# Designing a minibinder for a Bosea DUF6894 protein

The target is a DUF6894 domain-containing protein from Bosea.

Target sequence: MPKYRFMTDDGDTLDLNPDWLDFPDDKAAIREAQRALADMARDSLPDGPHRVMRVVVEVVGGGVVYQASLEFNGEASSDMRAKANAGFAHGNGKLT

Its site spans several strands and an adjoining loop. The strands offer hydrophobic M7, V56 and V64 among charged residues such as R5, D9, R54 and E71, while the loop presents L14, L16 and P18.

The binder is a 90-residue minibinder that meets this surface with helices 2 and 3.

Starting binder sequence: MSELEKFIEEAREKLEKEFEENLESDEEDLVIKLIKILQSYLDEIKDRFPDEVSEEEFHEIKELFGSWAKEFIEKFRELKEEEEERRRRR

A model of the two together, with the target as the first chain:
Amino acid sequence: MPKYRFMTDDGDTLDLNPDWLDFPDDKAAIREAQRALADMARDSLPDGPHRVMRVVVEVVGGGVVYQASLEFNGEASSDMRAKANAGFAHGNGKLT
Amino acid sequence: MSELEKFIEEAREKLEKEFEENLESDEEDLVIKLIKILQSYLDEIKDRFPDEVSEEEFHEIKELFGSWAKEFIEKFRELKEEEEERRRRR
């Protein structure tokens, strides 16, 4: 059975896990990585304005087979008022 | 300085060099390259220093490497945001 390992970054801590896990194929390992990313988003999103979460999947002998990220951008009304008063147009900013 | 400490320092130096060589890469490509270096060094620590590294020490090294990766990724994002902002202003 192919072996995979995962790097995760929940926005605060990047976790390098060198342990190899068994999955039947890349698709199964990628699904697990995607589920982990969704779980991180549910658990890690604070009231803060910005967070990037990541996963990377590696297979034994084959290197990286998948990576994904989620980028959160949020604003509370107090932050929006502060930025409007500073003269910077938040609505003209590029979204990633 | 112990051989393990020298090896860990070598990992840091290699990470710095990789970062500097890839400032024009996509963020995703940079992340992969940094992770591959660090995981390679973590793998070699188990092989080269099996009697010198406790489970606790290995965990500490793992956390240190993770913090280094975060440092460089955040620095990369800051540089790219500054560059993008300058282009938008014309």
């Amino acid at each position: 059975m192919p072996k995979y390992r995962f790097m995760t970054d929940d926005g605060d801590t990047l976790d390098l896990n060198p342990d190899w896990l068994d999955f039947p194929d890349d698709k199964a390992a990628i699904r697990e990585a995607q589920r982990a990313l969704a779980d991180m988003a549910r658990d890690s999103l604070p009231d803060g304005p910005h967070r990037v979460m990541r996963v990377v999947v590696e297979v034994v002998g084959g290197g990286v087979v998948y990576q994904a990220s989620l980028e959160f951008n949020g604003e509370a009304s107090s932050d929006m008022r502060a930025k409007a008063n500073a003269g910077f147009a938040h609505g003209n900013g590029k979204l990633t | 300085m112990s051989e393990l400490e020298k090896f860990i320092e070598e990992a840091r130096e290699k990470l710095e060099k990789e970062f500097e060589e890839n400032l024009e890469s996509d963020e995703e490509d940079l992340v992969i390259k940094l992770i591959k270096i660090l995981q390679s060094y973590l793998d070699e620590i188990k092989d080269r220093f099996p009697d010198e590294v406790s489970e606790e020490e290995f965990h500490e090294i793992k956390e240190l490497f993770g913090s280094w990766a975060k440092e460089f990724i955040e620095k990369f994002r800051e540089l790219k945001e500054e560059e993008e902002e300058r282009r938008r202003r014309r």

Every structure here is a computed model, and every binding outcome is predicted from such models rather than measured. Each mutant is built on, and compared with, the best design so far, called the incumbent.

## Around target R54 and D9

What happens when binder helix 2 receives E27D and E28D?

Prediction: The modelled interaction gets weaker. Binder D27 keeps the salt bridge to target R54, while D28 still rests against target Q67 and also pairs with R54. The contacts do not explain the loss, but an added salt bridge is evidently no guarantee of improvement.

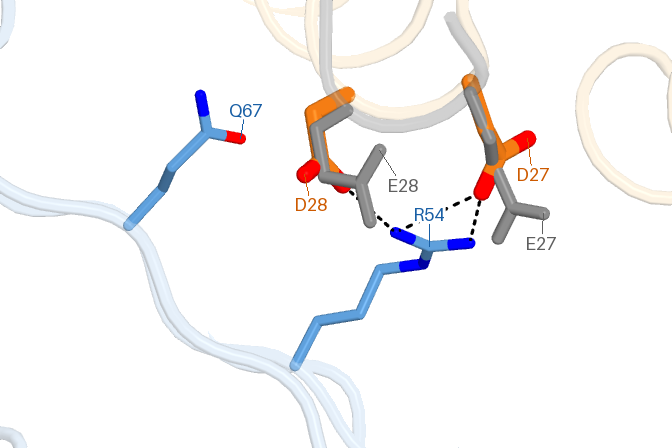
Binder E28D and E27D near target R54 and Q67, with old side chains gray, new ones orange and target residues blue. Each close-up shows one of several predicted models, with close polar atoms joined by dashes; a bond that most other predictions lack is treated as absent in the text.

How does E27D fare alongside V31Y, a turn along helix 2?

Prediction: The pair is predicted to be very harmful. Binder D27 again pairs with target R54. Binder V31 packs against R54, and the tyrosine extends that contact to target L14 and V56 and hydrogen-bonds to D9. Despite its reach, the ring may be too bulky here.

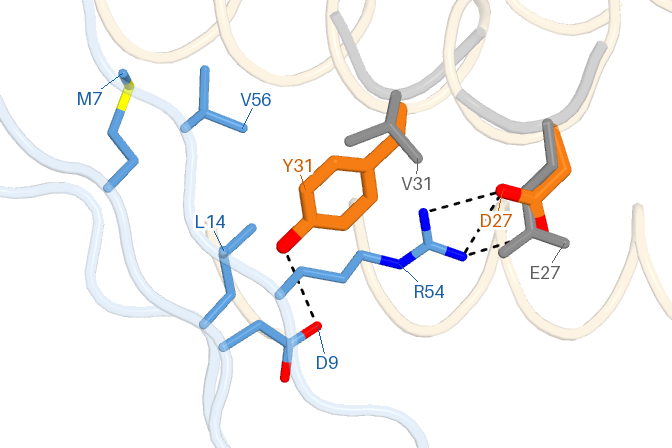
Binder V31Y and E27D with target M7, D9, L14, R54 and V56.

And E27D with I73K, on helix 3?

Prediction: Modelled binding is much weaker. Binder I73 only grazes target L14 and R54, whereas K73 forms a salt bridge with target D9. Meanwhile binder K70 loses its own bridge to D9 and its hydrogen bond to the target G11 backbone, suggesting that the lysines compete. Binder D27 drifts from R54 and I35 leaves target L16, although binder Q39 and K62 gain hydrogen bonds to the loop backbone.

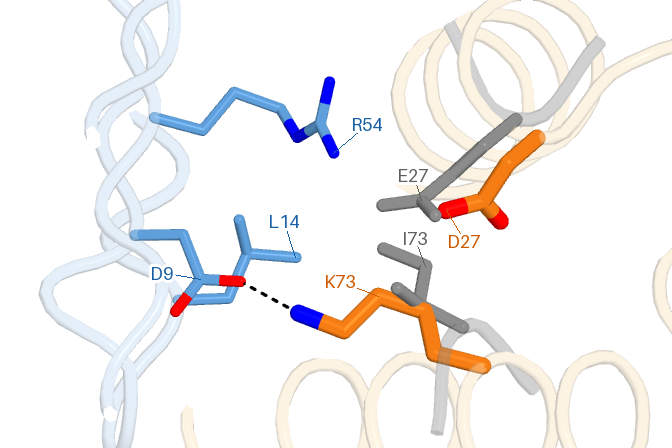
Binder I73K and E27D with target D9, L14 and R54.

## The target loop and the binder's periphery

What do K62H and E84Y, both on helix 3, change?

Prediction: They are predicted to be harmless, with no real gain. Like the lysine, binder H62 packs against target P18, and it adds hydrogen bonds to target D15 and the backbone of L16 and N17. Binder Q39 also bonds to the L16 backbone. Such bonds may merely replace bonds to water. Position 84 makes no lasting target contact either way.

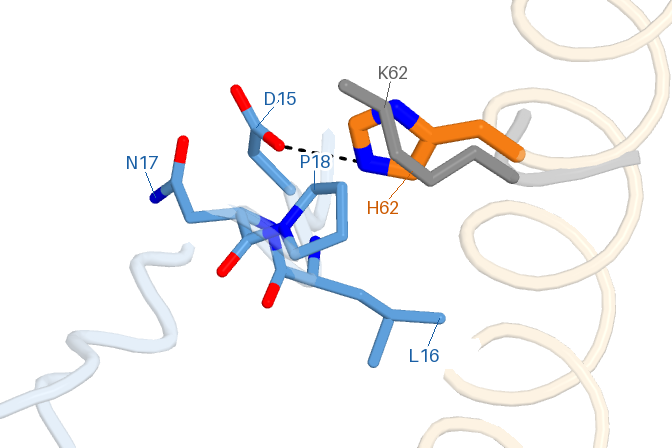
Binder K62H with target D15, L16, N17 and P18.

What about S25I, in a binder loop, with K80R on helix 3?

Prediction: The modelled interaction is essentially unchanged. Neither position holds a contact with the target before or after, which probably explains the indifference. The starting design remains the incumbent.

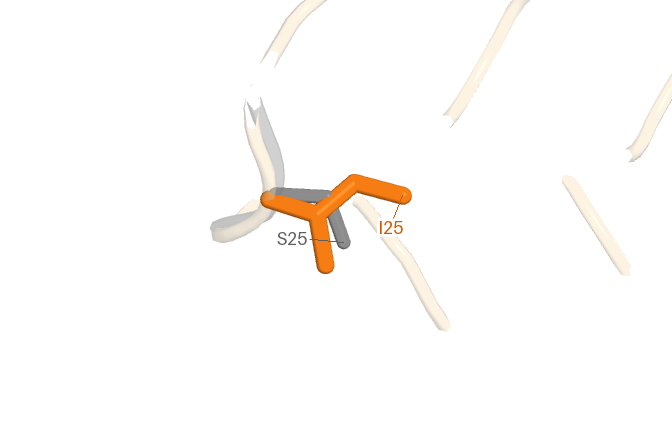
Binder S25I, with no target residue close enough to be drawn.

## The contact faces of helices 2 and 3

How does helix 3 respond to G66R and R77Y?

Prediction: This mutant is predicted to bind far more weakly, and its placement on the target is uncertain. Binder G66 lies just within reach of target L14 and L16, possibly leaving no room for arginine. Tyrosine at 77 also removes the charge that pairs with target E71. Either substitution could be responsible.

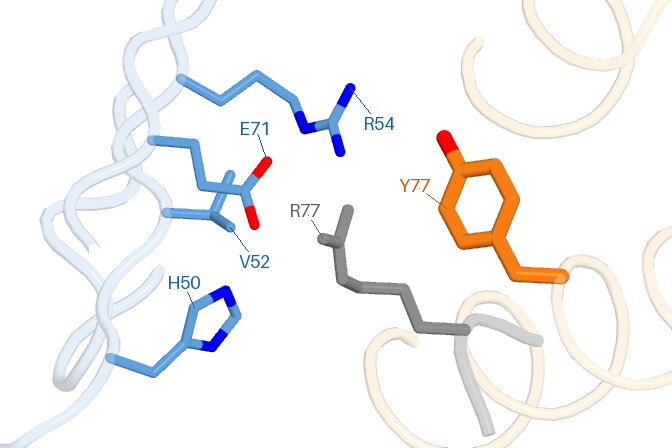
Binder R77Y with target H50, V52, R54 and E71.

What follows from I32F and I35A on helix 2?

Prediction: A large loss is predicted, with no reliable bound arrangement. In the incumbent, binder I32 covers target V64 and Q67, and I35 covers target M7 and L16. Phenylalanine might crowd the first patch and alanine underfill the second, but the model cannot confirm either.

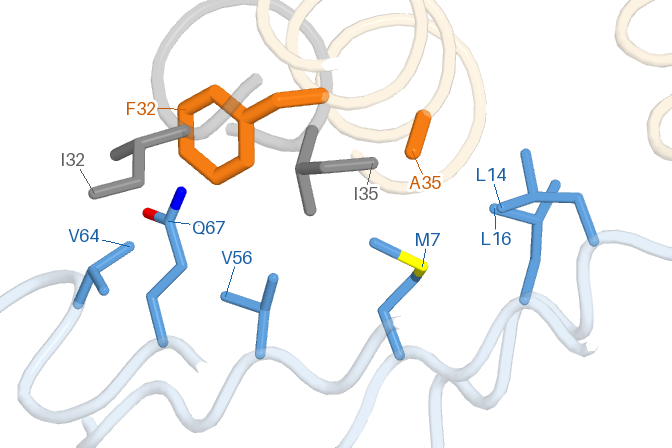
Binder I35A and I32F with target M7, L14, L16, V56, V64 and Q67.

What follows from I35V and K36R on the same helix?

Prediction: The modelled interaction gets stronger. Binder V35 retains target M7 and L16, and R36 lies against target V64 as the lysine did. Further along, binder Q39 gains a hydrogen bond to the target N17 backbone and L42 reaches target P18. Valine, still branched but a carbon smaller, may let the helix settle, though its effect is not separated from the arginine's. Both substitutions enter the incumbent.

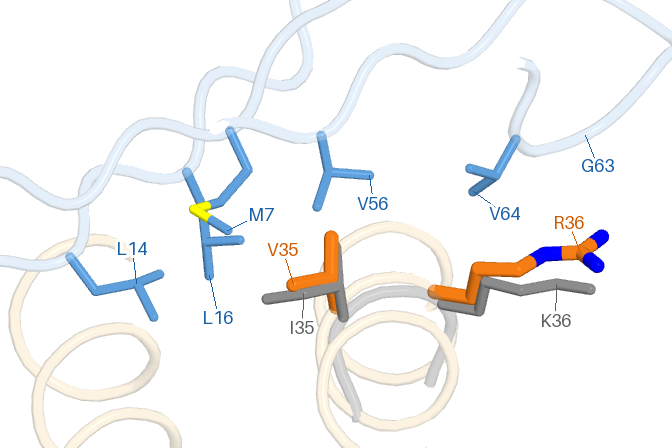
Binder I35V and K36R with target M7, L14, L16, V56, G63 and V64.

## Charged side chains around the site

How do D43I on helix 2 and K62M on helix 3 perform?

Prediction: Together they are predicted to be harmful. Binder I43 touches target P18 but gives up the aspartate's salt bridge to target R5, and M62 shifts from P18 to target L16 and N17. Binder R36 trades target V64 for a bridge to E58, I32 gains target V56, and A69 leaves target L14. Since position 62 accepts histidine, the missing R5 bridge is a plausible cause.

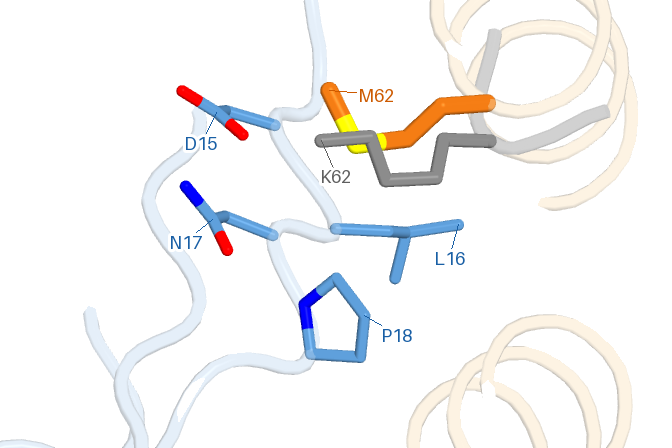
Binder K62M with target D15, L16, N17 and P18.

What is the effect of D29E and R36L on helix 2?

Prediction: Computed binding stays about level. Binder position 29 has no persistent target contact in either form. Binder L36 keeps the packing on target V64 and adds E58, so a positive charge seems optional here. The incumbent retains R36.

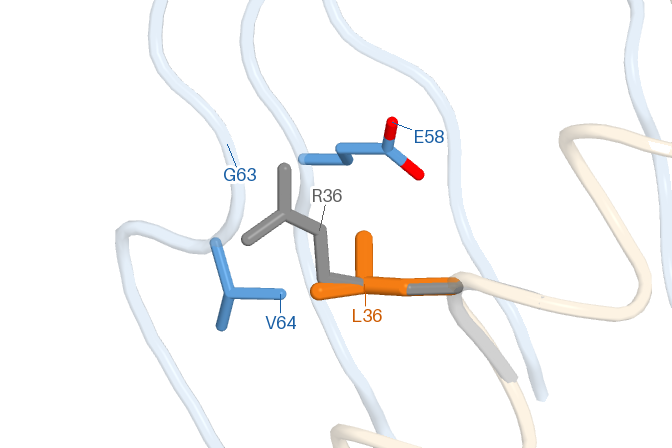
Binder R36L with target E58, G63 and V64.

What if R36W is combined with R77Q?

Prediction: The modelled complex is weakened. Binder W36 finds no stable contact, leaving target V64, and binder Q39 loses its bond to the N17 backbone. Binder Q77 only brushes target V52 and R54. It escapes the arginine's like-charge repulsion with R54 but forfeits the bridge to target E71. Both positions may contribute.

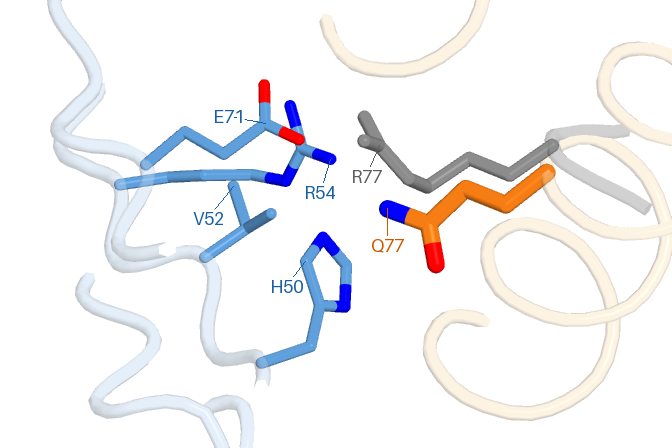
Binder R77Q with target H50, V52, R54 and E71.

How does helix 2 take E28R and L42V?

Prediction: The combination is expected to be harmful. Binder R28 still packs against target Q67, but reverses a charge near positive target R54. The shorter V42 keeps target P18 and loses L16. Binder K46, K62 and A69 also let go of target D19, P18 and L14 respectively, suggesting a looser hold on the loop.

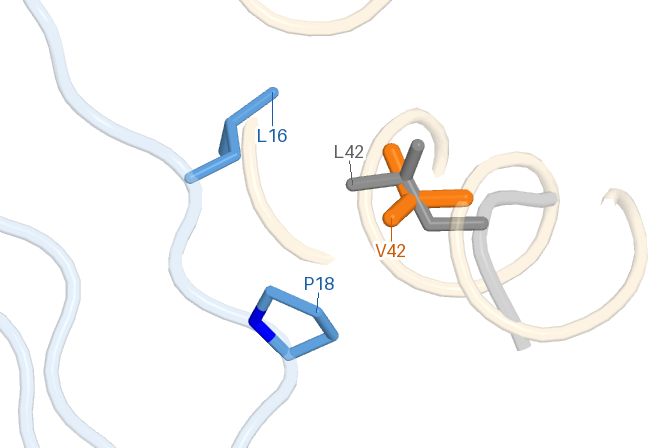
Binder L42V with target L16 and P18.

What do E27N and R77K do?

Prediction: Modelled binding declines. Neutral N27 scarcely reaches target R54, where the glutamate made a salt bridge. Binder K77 stays positive but hydrogen-bonds to target H50 instead of pairing with E71. Losing these bridges probably matters, and keeping a charge does not ensure keeping its partner.

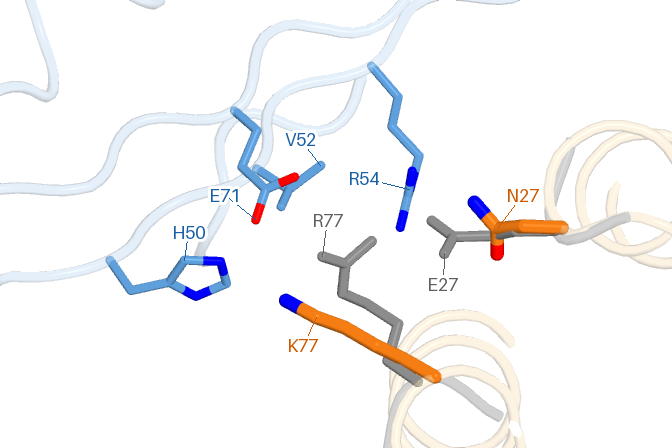
Binder R77K and E27N with target H50, V52, R54 and E71.

## Along target L14, L16 and P18

What comes of L38D and K46D on helix 2?

Prediction: The pair is predicted to be harmless. Binder D38 still touches target L16, while D46 loses the lysine's bridge to target D19. Binder L42 and K62 leave target P18 and A69 leaves L14, but K62 gains target L16 and K70 gains D12. These shifts may offset each other, although the contacts do not clearly explain the tolerance.

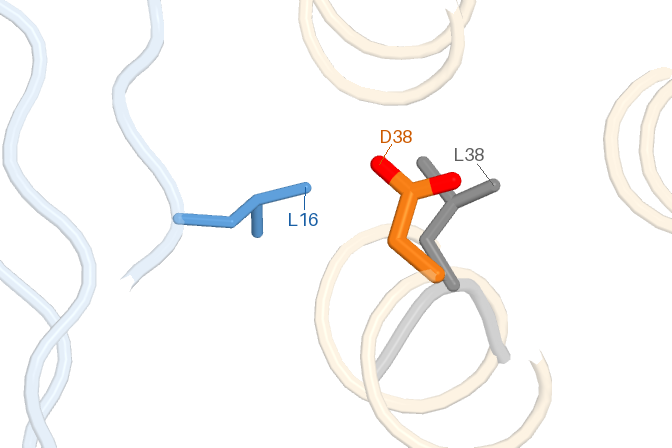
Binder L38D with target L16.

How does E28K fare with A69L on helix 3?

Prediction: The modelled interaction gets much weaker. Binder K28 keeps target Q67 and adds a hydrogen bond to it through its own backbone, while L69 touches target L14 as alanine did. However, binder Q39, L42 and K70 lose packing against target L16, P18 and D9 respectively. The larger leucine may wedge the surfaces apart, and the charge reversal may add to the cost.

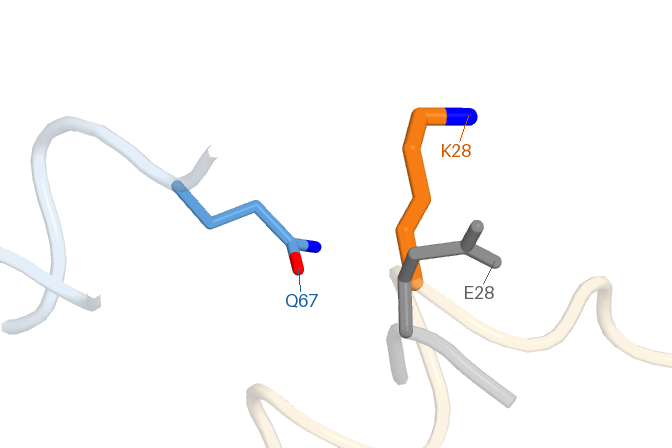
Binder E28K with target Q67.

And F65L with A69D, both on helix 3?

Prediction: These are predicted to be severely harmful, and the binder's position becomes doubtful. Binder F65 only skims target L16, while A69 sits against target L14. Aspartate would press a charge against that leucine. Together with A69L, this hints that position 69 suits a small nonpolar residue, though neither substitution is tested alone.

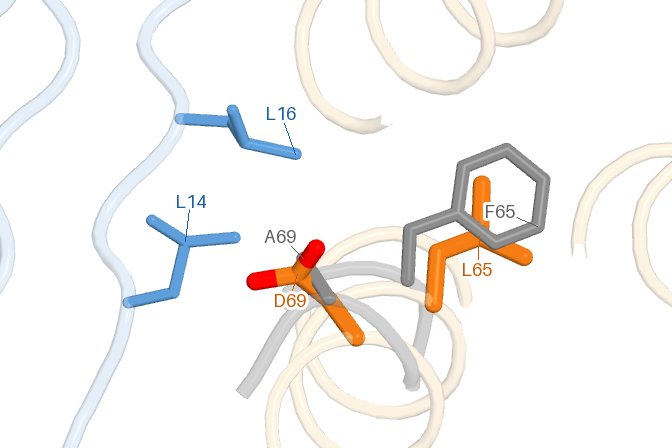
Binder A69D and F65L with target L14 and L16.

What results from Q39W and K46R on helix 2?

Prediction: The pair is predicted to be helpful. Binder Q39 packs against target R5 and L16 and bonds to the N17 backbone. W39 keeps that packing, spreads onto target F6, M7, P18, V56 and E58, and bonds to the L16 backbone instead. Binder R46 preserves the bridge to target D19, I32 gains target V56, and R36 pairs with E58. A broad ring with a hydrogen-bond donor plausibly suits this junction of strands and loop, although it is not tested without R46. Both substitutions are kept.

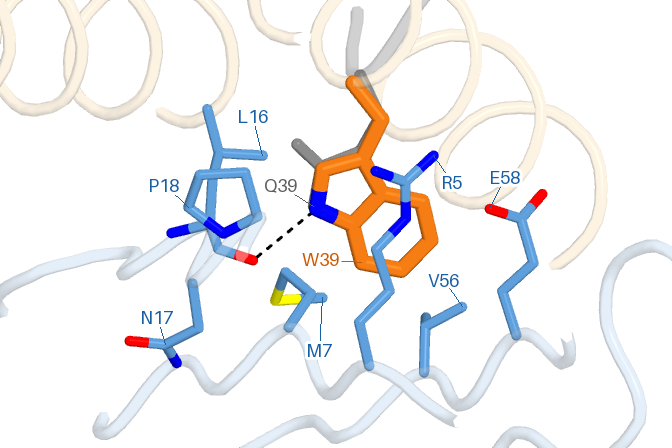
Binder Q39W with target R5, M7, L16, N17, P18, V56 and E58.

## The resulting complex

The best design carries I35V, K36R, Q39W and K46R. Its interface is modelled with confidence, and it is predicted to bind far better than the starting design.

Final binder sequence: MSELEKFIEEAREKLEKEFEENLESDEEDLVIKLVRILWSYLDEIRDRFPDEVSEEEFHEIKELFGSWAKEFIEKFRELKEEEEERRRRR

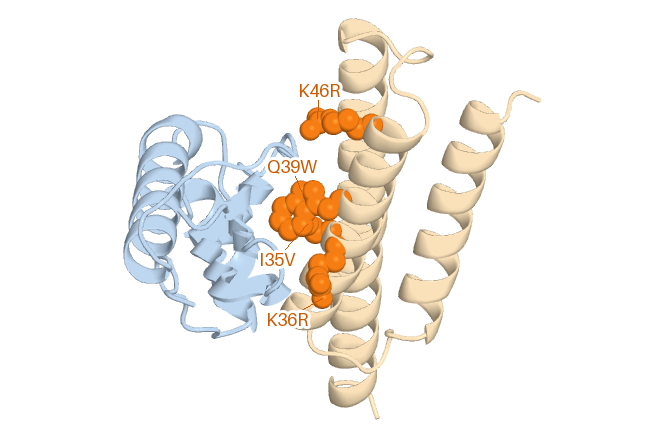
The final complex, with the target pale blue, the binder pale orange and side chains that differ from the start as orange spheres.

## What this target wants

The predictions favor a closely fitted hydrophobic center, though paired substitutions leave individual contributions uncertain. On the binder, that means tryptophan at 39 between the target's strands and loop, valine at 35 against target M7 and L16, isoleucine at 32 against V56 and V64, and leucine at 42 against L16 and P18.

Around it, they favor complementary charges: binder E27 with target R54, D43 with R5, K70 with D9, and R77 with E71. Arginines at binder 36 and 46 pair with target E58 and D19, but these positions and 38 appear more forgiving.

The models argue against extra bulk at binder 31, 32, 66 and 69, alanine at 35, aspartate at 69, a positive charge at 28 and a competing lysine at 73. Added contacts seem worthwhile chiefly when the existing packing and charge pairs survive.